Interviewer: The target is a STAS domain-containing NTP binding protein from Pseudomonadota: MIACDGERCRLGGAVTVDSVGGLLRELEPHLRGGVAELDFSAVEAADSAALALIFSAMRTARQEGRALRCTGMPASFTILADLYGVSDLLQA

The starting antibody Fv, numbered sequentially along each chain, is: VH: QVQLVQSGAEVKKPGASVKVSCKAFGYTFIEYIIHWVRQAPGQGLEWVGWINPDFDITYYAQKFQGRVTMTRDTSISTAYMELSRLRSDDTAVYYCARSHQSYYSGLDSWGQGTMVTVSS VL: DIQMTQSPSSVSASVGDRVTIACQASQYISRFLNWYQQRPGKAPQLLIYKASTLQSGVPSRFSGSGSGTDFTLTINSLQPEDFATYYCQQEYIRLLTFGGGTKLEIK

Computed backbone of the complex, before any changes:
């Protein structure tokens, strides 16, 4: 699920292989409409698909000229990024 | 102490090109998008385009597509706008201005402007 | 493209008056509208961003309101230094557009 206020979208619940496709489809109009922050503080479960969500969202925001901010990421995101050799791409 | 300093006035003939520079001081250059905005004498503000110096990504107003190129040199914190195939109606003051790439900030700092005069 | 329509194109007012300037977007832009002041012969200066947030150093007599498509800049207790042209500008999509401007003249 997501809740957006035009500048920020908060993601909650699961960000996993089963949910990422739906979350990205829901996020896209917000990222193109001006959202510059994704807040993960309400995320309850995540797998490696969370990294794919973040990088896809960052690519969309970059097309709009924005450096997307990702906040409230659980420690597991950092661990997964290190495991896949992409930690520098999560640095804001 | 944020400052954007532009190159000096230019006088050009129709068909020529002009390259205007915008040097940034007092902030981290790649954190901000550089916009170019022009104003013909007695007229309003017209957005030309922007460059994100972090990603080297540009976006131009349709009116200027094919005639404008925006570039940057991050080692000297400088953005450039080159406008080609100049016409007399390109006579204007050209401003650079910045907006934050991650936060909504508006165009919160402007250069002093560069007068470009196109006359035969 | 999102067209920005300002009204009026010019206004005359006296020192101490309250002046309002309207800006209308051709499409929904949320609150991502900015206001600028341009004094004669000078670069524009940011007054308000995100419809209602005052830029640092801007006097509190300036205020902005609106969301969606309809926005207002208000100057309370007009001062002589407020003689200028005012522009709105949307920052909702990557193609930025300005309004046509409102010239404020002091009687």
């Amino acid at each position: 699920m997501i809740a957006c206020d035009g500048e920020r979208c908060r993601l909650g619940g699961a960000v996993t292989v089963d949910s990422v496709g739906g979350l990205l489809r829901e996020l896209e109009p917000h990222l193109r409409g001006g959202v510059a922050e994704l807040d993960f503080s309400a995320v309850e479960a995540a797998d490696s698909a969370a990294l794919a969500l973040i990088f896809s969202a960052m690519r969309t925001a970059r097309q709009e000229g924005r450096a997307l901010r990702c906040t409230g990421m659980p420690a597991s995101f950092t661990i997964l990024a290190d495991l896949y050799g992409v930690s520098d791409l999560l640095q804001a | 102490q944020v400052q954007l300093v532009q190159s000096g006035a230019e006088v050009k003939k129709p068909g020529a090109s002009v390259k205007v520079s915008c040097k940034a001081f007092g902030y981290t250059f790649i954190e901000y998008i550089i916009h170019w905005v022009r104003q013909a004498p007695g007229q309003g503000l017209e957005w030309v385009g922007w460059i994100n110096p972090d990603f080297d990504i540009t976006y131009y107003a349709q009116k200027f597509q094919g005639r404008v190129t925006m570039t940057r040199d991050t080692s000297i914190s400088t953005a450039y706008m080159e406008l080609s195939r100049l016409r007399s109606d390109d006579t204007a003051v050209y401003y650079c201005a910045r907006s934050h790439q991650s936060y909504y900030s508006g165009l919160d700092s402007w250069g002093q402007g560069t007068m470009v005069t196109v006359s035969s | 493209d999102i067209q920005m329509t300002q009204s009026p194109s010019s206004v005359s007012a006296s020192v101490g008056d309250r002046v309002t300037i309207a800006c209308q977007a051709s499409q929904y832009i949320s609150r991502f509208l900015n206001w600028y002041q341009q004094r004669p012969g000078k670069a524009p200066q940011l007054l308000i961003y995100k419809a209602s947030t005052l830029q640092s150093g801007v006097p509190s007599r300036f205020s902005g309101s609106g969301s969606g498509t309809d926005f207002t800049l208000t100057i309370n207790s007009l001062q002589p230094e407020d003689f200028a042209t005012y522009y709105c500008q949307q920052e909702y999509i990557r193609l930025l557009t300005f309004g046509g401007g409102t010239k404020l003249e002091i009687k």

Designer: Every structure and every shift in binding here is a computational prediction, with no measurement to confirm it.

Interviewer: With H: and L: marking the binder's heavy and light chains, the first variant combines H:Q101->D and H:Y104->N in CDR-H3. What happens?

Designer: Predicted affinity decreases sharply. In the starting design, H:Q101 lies against target A67, and their backbones share a hydrogen bond. H:Y104 rests on target E7, G34 and R66, hydrogen bonding to R66 and the G34 backbone. The variant cannot be placed reliably on the target. Shorter side chains may give up useful packing, but neither mutation can be blamed individually.

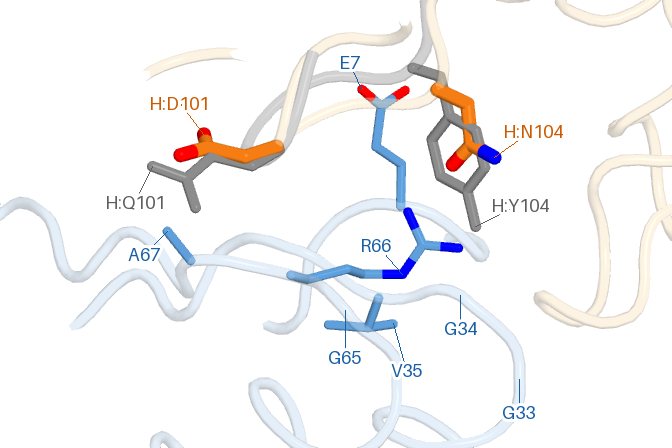
H:Q101->D and H:Y104->N are laid onto the earlier pose near target E7, G34, R66 and A67, with old side chains gray, new ones orange and target residues blue. Only one of the repeated predictions is pictured each time, with dashes for its possible hydrogen bonds; the text follows the consensus of the predictions, so the two can differ.

Interviewer: What about H:Y104->W alone?

Designer: It is predicted to bind far more weakly than the start, and no dependable pose emerges. Tryptophan is still aromatic, but its larger ring system may not fit where tyrosine meets target E7 and G34.

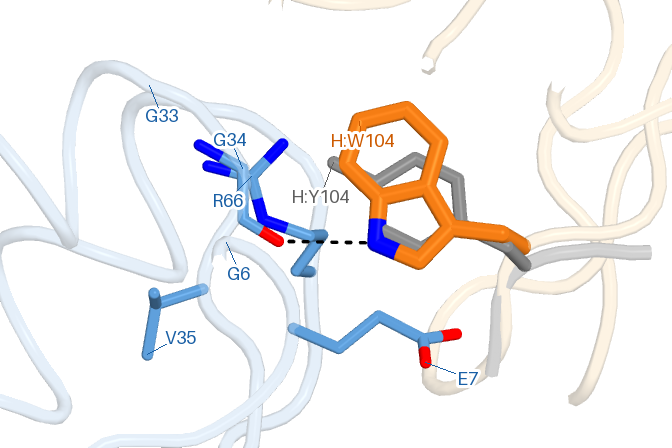
H:Y104->W is shown beside target E7, G34 and R66.

Interviewer: And H:Q101->R, in the same loop?

Designer: That is predicted to be strongly deleterious. Glutamine's hydrogen bond to target A67 uses the backbone, which arginine could also offer, so I suspect the side chain. A long, positive group may be unwelcome on this arginine-rich part of the target, though the variant's placement is too uncertain to tell.

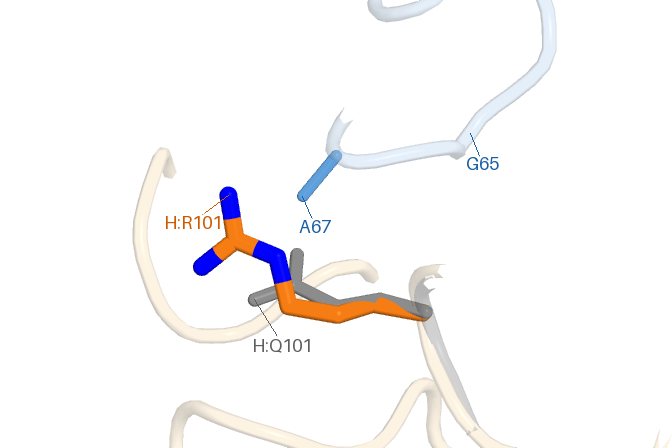
H:Q101->R is overlaid on the earlier pose near target G65 and A67.

Interviewer: Two residues along, how does H:Y103->Q fare?

Designer: It is predicted to bind much worse. The tyrosine lies against target R69, and aromatic rings make good partners for arginine's flat, charged end. Glutamine offers no comparable surface, which may explain the loss, but its own contacts are unresolved.

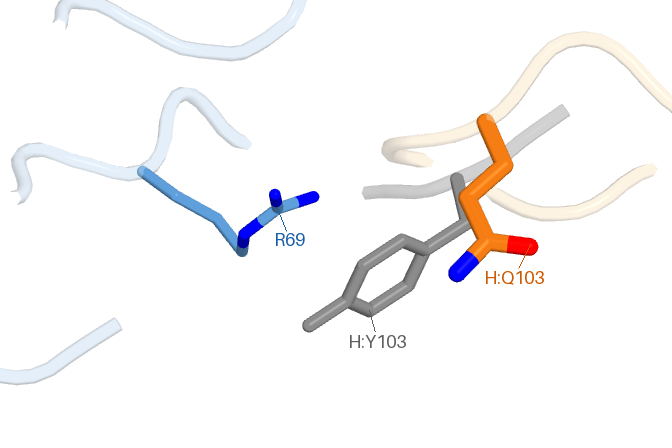
H:Y103->Q appears next to target R69.

Interviewer: What does an acidic residue do, as in H:Y104->D?

Designer: Predicted affinity decreases steeply, and the model settles on no clear pose. Aspartate might seem a match for target R66, but this position also borders target E7. It probably sacrifices the ring's packing while bringing negative charges together.

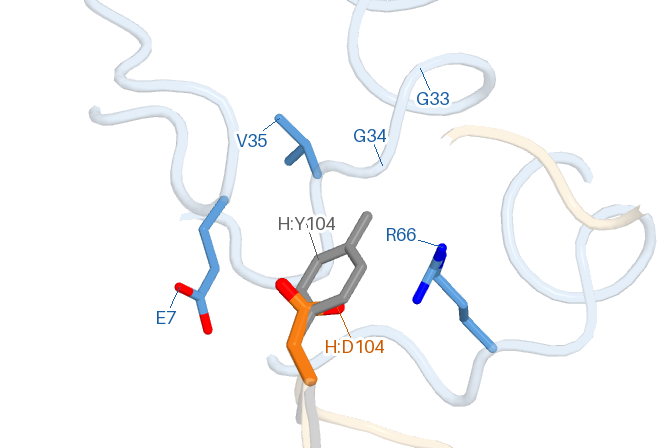
H:Y104->D is placed on the earlier pose among target E7, G34 and R66.

Interviewer: Over in CDR-L3, what comes of L:Y92->M?

Designer: The variant is predicted to bind worse, so the start remains the best design so far. L:Y92 covers target G33. Glycine leaves its backbone accessible, and a flat ring may cover it better than flexible methionine does. There is no trustworthy pose to check that against.

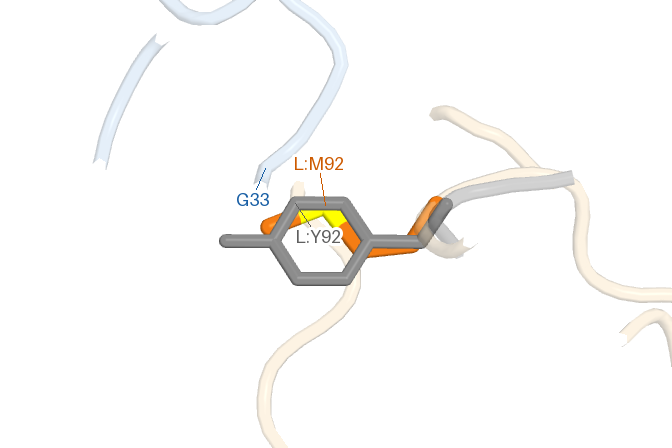
L:Y92->M is drawn with target G33.

Interviewer: Suppose H:Y104->F is paired with L:E91->D in CDR-L3.

Designer: The pair is predicted to be very harmful. Phenylalanine keeps the ring but has no polar group to offer target G34 or R66. Aspartate shortens L:E91, which only grazes target R66. The missing polar group is a plausible cause, but with two mutations and an uncertain pose, I cannot assign it.

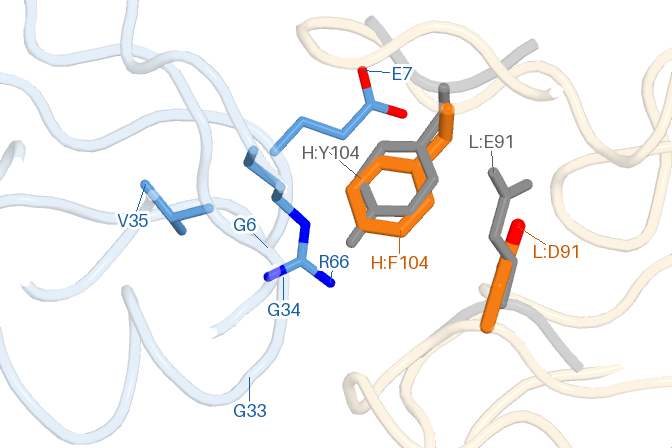
H:Y104->F and L:E91->D are shown around target E7, G34 and R66.

Interviewer: In CDR-L1, what is the effect of L:R31->N with L:F32->L?

Designer: Together they are predicted to bind far more weakly. In the start, L:R31 forms a salt bridge with target E7, while L:F32 sits against target G6 and E7. The variant removes both the charge and the aromatic ring beside that target loop. Either could matter, and the new contacts cannot be read reliably.

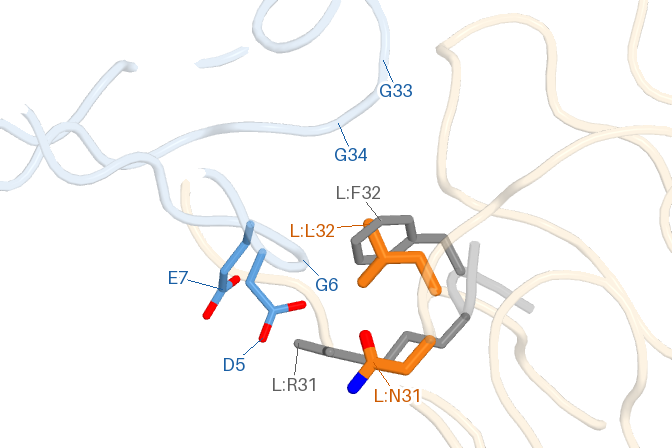
L:R31->N and L:F32->L appear near target G6, E7 and G34.

Interviewer: Staying in that loop, how about L:S30->N with L:R31->L?

Designer: Predicted affinity increases, making this the best design so far, and both mutations carry forward. L:S30 has no stable target contact, whereas asparagine brushes target G6. Leucine gives up the salt bridge to target E7 and finds no lasting partner. Packing of H:Y104 on target R66 and of L:F32 on target G6 also disappears. These contacts do not explain the gain, but the L:R31 salt bridge appears dispensable.

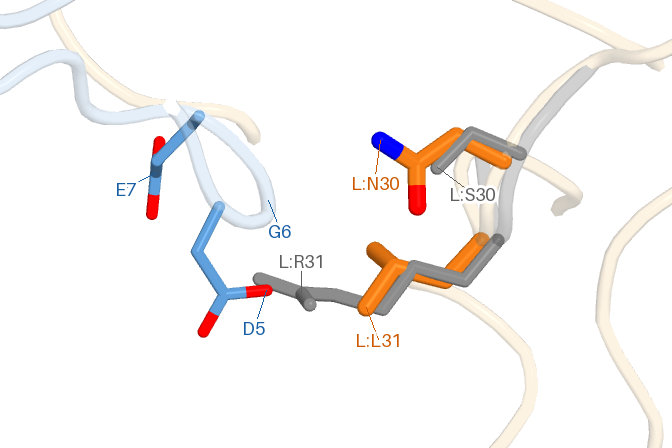
L:S30->N and L:R31->L are drawn beside target D5, G6 and E7.

Interviewer: From that design, what does L:N30->H do?

Designer: It is predicted to be highly deleterious. Asparagine makes only glancing contact with target G6, and the histidine variant has no well-defined pose. The bulkier ring may fit poorly beside the target loop, although so light a contact hardly accounts for so large an effect.

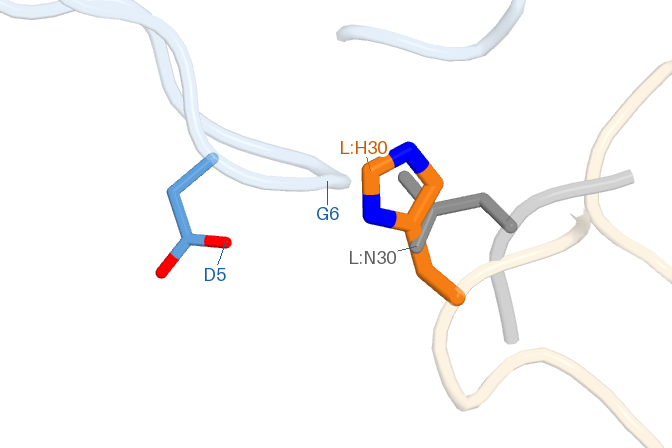
L:N30->H is shown by target D5 and G6.

Interviewer: What about H:I33->T in CDR-H1?

Designer: The variant is predicted to bind more weakly. Isoleucine packs against target G65, and threonine replaces that contact with a hydrogen bond to the G65 backbone. Polar groups must shed water to pair up, so the new bond may not repay the lost nonpolar packing.

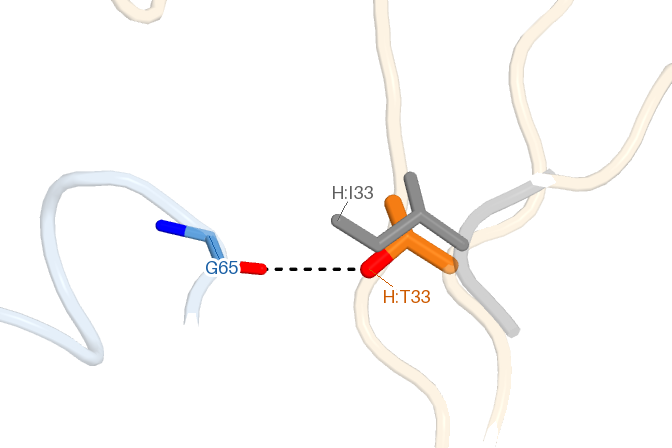
H:I33->T appears alongside target G65.

Interviewer: How does H:Y103->R do together with L:E91->D?

Designer: Predicted affinity decreases. Tyrosine's packing on target R69 gives way to an arginine that just skims target E7 and R69, while L:D91 grazes target R66 as the glutamate does. Nearby, H:S102 trades its hydrogen bond to the target A67 backbone for packing, and the H:Y104 backbone gains a hydrogen bond to target E7. Losing the ring would fit the H:Y103->Q result, though the light chain mutation may contribute.

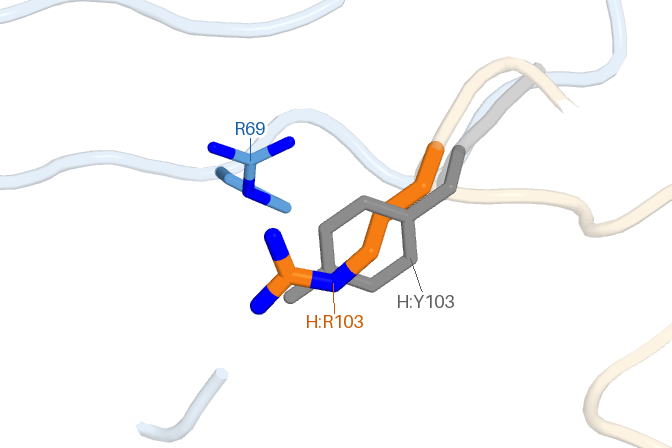
H:Y103->R is drawn next to target R69.

Interviewer: Back in CDR-L3, what happens with L:I93->F?

Designer: It is predicted to bind far worse. Isoleucine only just reaches target R32, which might suggest room for something larger, yet the phenylalanine variant has no credible placement. The ring could crowd the target or disturb its own loop; the contacts leave that open.

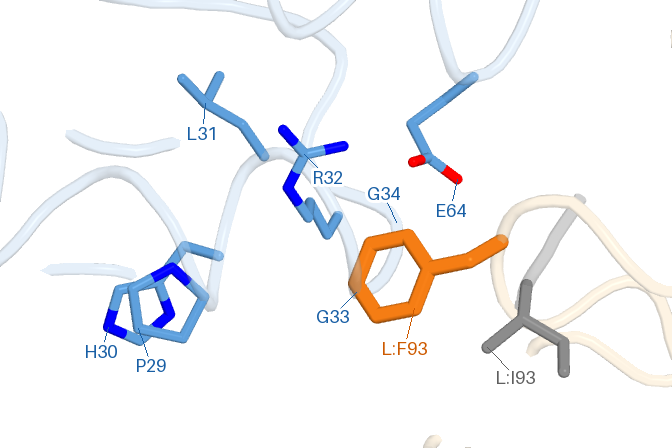
L:I93->F is superimposed on the earlier pose near target R32, G33 and E64.

Interviewer: And H:Y104->H in CDR-H3?

Designer: This variant is predicted to bind much more tightly and becomes the best design so far, with the mutation carried forward. Histidine keeps the packing on target E7 and G34 and the hydrogen bond to the G34 backbone, while dropping the hydrogen bond to target R66.

No added contact explains the gain. My inference is that the site suits a compact ring that can hydrogen bond. Tryptophan is larger, phenylalanine lacks a polar group, and aspartate and asparagine lack a ring, though phenylalanine and asparagine appear only alongside other mutations.

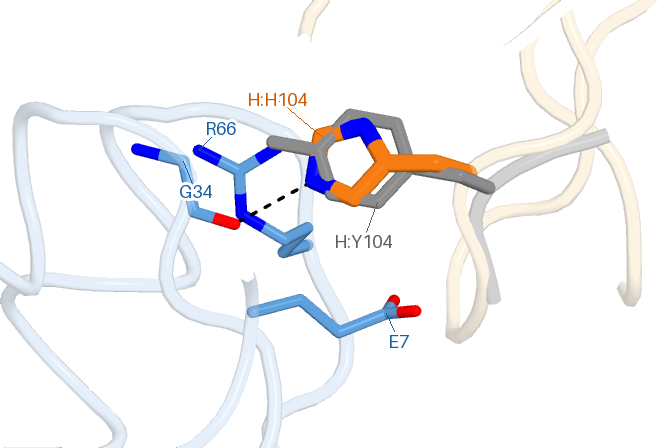
H:Y104->H is shown among target E7, G34 and R66.

Interviewer: What follows from H:I57->L in CDR-H2, combined with L:Y92->L?

Designer: The combination is predicted to be harmful. H:I57 rests against target R62, whereas leucine merely brushes target R62 and Q63. L:L92 still covers target G33 but loses the backbone-to-backbone hydrogen bond that L:Y92 makes with target G34 in the best design so far. H:F55 gains packing on target R66, apparently too little to compensate. Either mutation could be responsible.

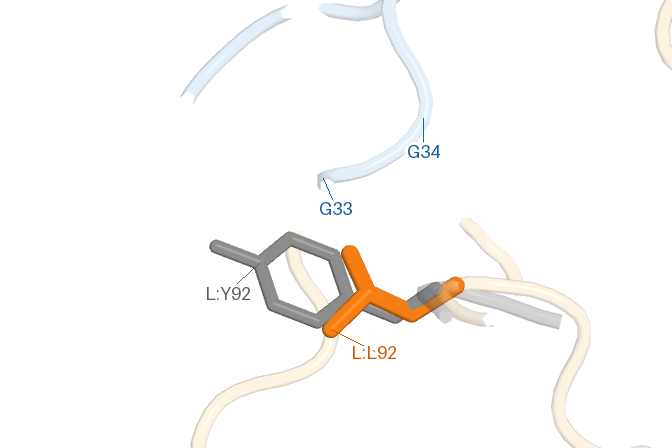
L:Y92->L appears with target G33 and G34.

Interviewer: How does histidine do in CDR-H1, as H:I33->H?

Designer: Predicted affinity decreases. Like threonine, histidine exchanges packing on target G65 for a hydrogen bond to its backbone. Elsewhere, H:Y59 gains a hydrogen bond to the target Q63 backbone and L:L31 settles against target G6, but L:Y92 loses its backbone bond to target G34. Both polar replacements suggest that this position prefers nonpolar contact.

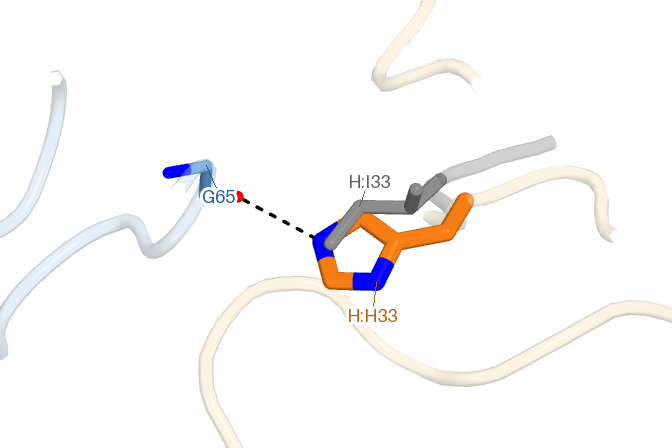
H:I33->H is drawn beside target G65.

Interviewer: In CDR-L2, what does L:K50->V change?

Designer: It is predicted to be neutral, and lysine stays. The salt bridge to target E7 disappears and valine makes no persistent contact, while L:F32 regains packing on target G6. That packing may offset the loss, or the bridge may be worth little, as is common when water competes for the charges.

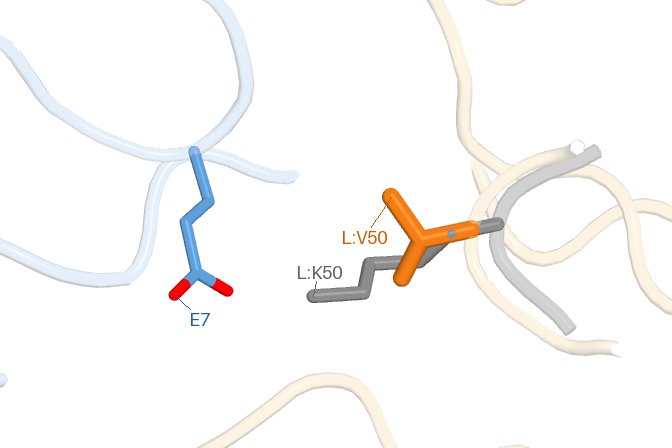
L:K50->V is shown near target E7.

Interviewer: And H:I57->L with L:Y92->V?

Designer: That pair is predicted to bind worse and is not kept. Leucine again loosens the contact with target R62. Valine retains packing on target G33 without the backbone bond to target G34, and H:F55 again picks up target R66. The tyrosine side chain may help position its own backbone, but both paired variants include H:I57->L, so the effects cannot be separated.

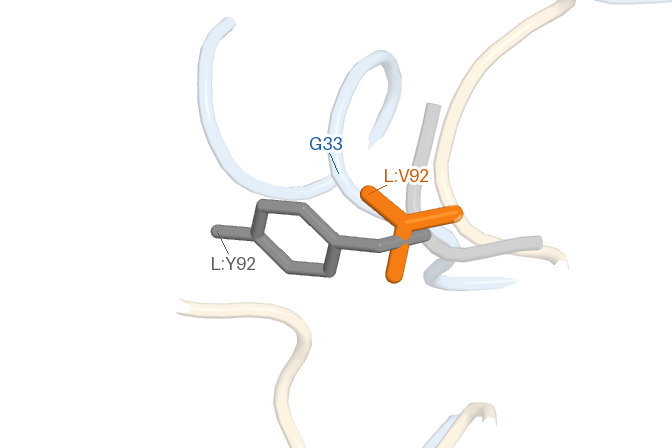
L:Y92->V appears next to target G33.

Interviewer: Which design is best overall?

Designer: The one carrying L:S30->N, L:R31->L and H:Y104->H, which is predicted to bind far better than the start: VH: QVQLVQSGAEVKKPGASVKVSCKAFGYTFIEYIIHWVRQAPGQGLEWVGWINPDFDITYYAQKFQGRVTMTRDTSISTAYMELSRLRSDDTAVYYCARSHQSYHSGLDSWGQGTMVTVSS VL: DIQMTQSPSSVSASVGDRVTIACQASQYINLFLNWYQQRPGKAPQLLIYKASTLQSGVPSRFSGSGSGTDFTLTINSLQPEDFATYYCQQEYIRLLTFGGGTKLEIK

Its interface is modelled with confidence, and in it L:N30 hydrogen bonds to the backbone of target G6.

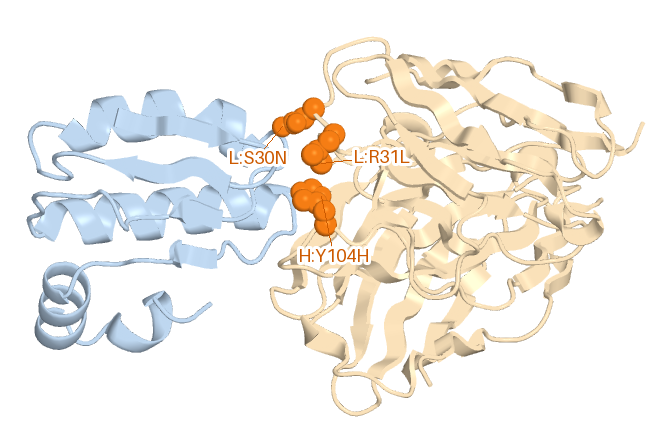
The whole final complex shows the target in pale blue and the binder in pale orange, with side chains that differ from the start as orange spheres.

Interviewer: So what does this target want from a binder?

Designer: The predictions favor close packing and hydrogen bonds against the backbone of its loops. The clearest preference is for a compact, polar ring, H:H104, at target E7 and G34. They also favor aromatic H:Y103 against target R69, uncharged H:Q101 at target A67, nonpolar H:I33 on target G65, and L:Y92 over target G33 and G34. L:N30 and L:L31 are favored as a pair, while the case for H:I57 at target R62 rests only on combined mutations.

H:W50, H:N52, H:F55, H:S102 and L:R94 also engage the target stretch from R62 to R69, though no variant tests them. L:F32 supplies packing at target E7 and G34.

The predictions argue against extra bulk at H:104, L:30 or L:93, against arginine at H:101 or aspartate at H:104, and against trading packing for a hydrogen bond at H:33. Salt bridges to target E7 appear to matter less for predicted affinity than a side chain that fits well beside it.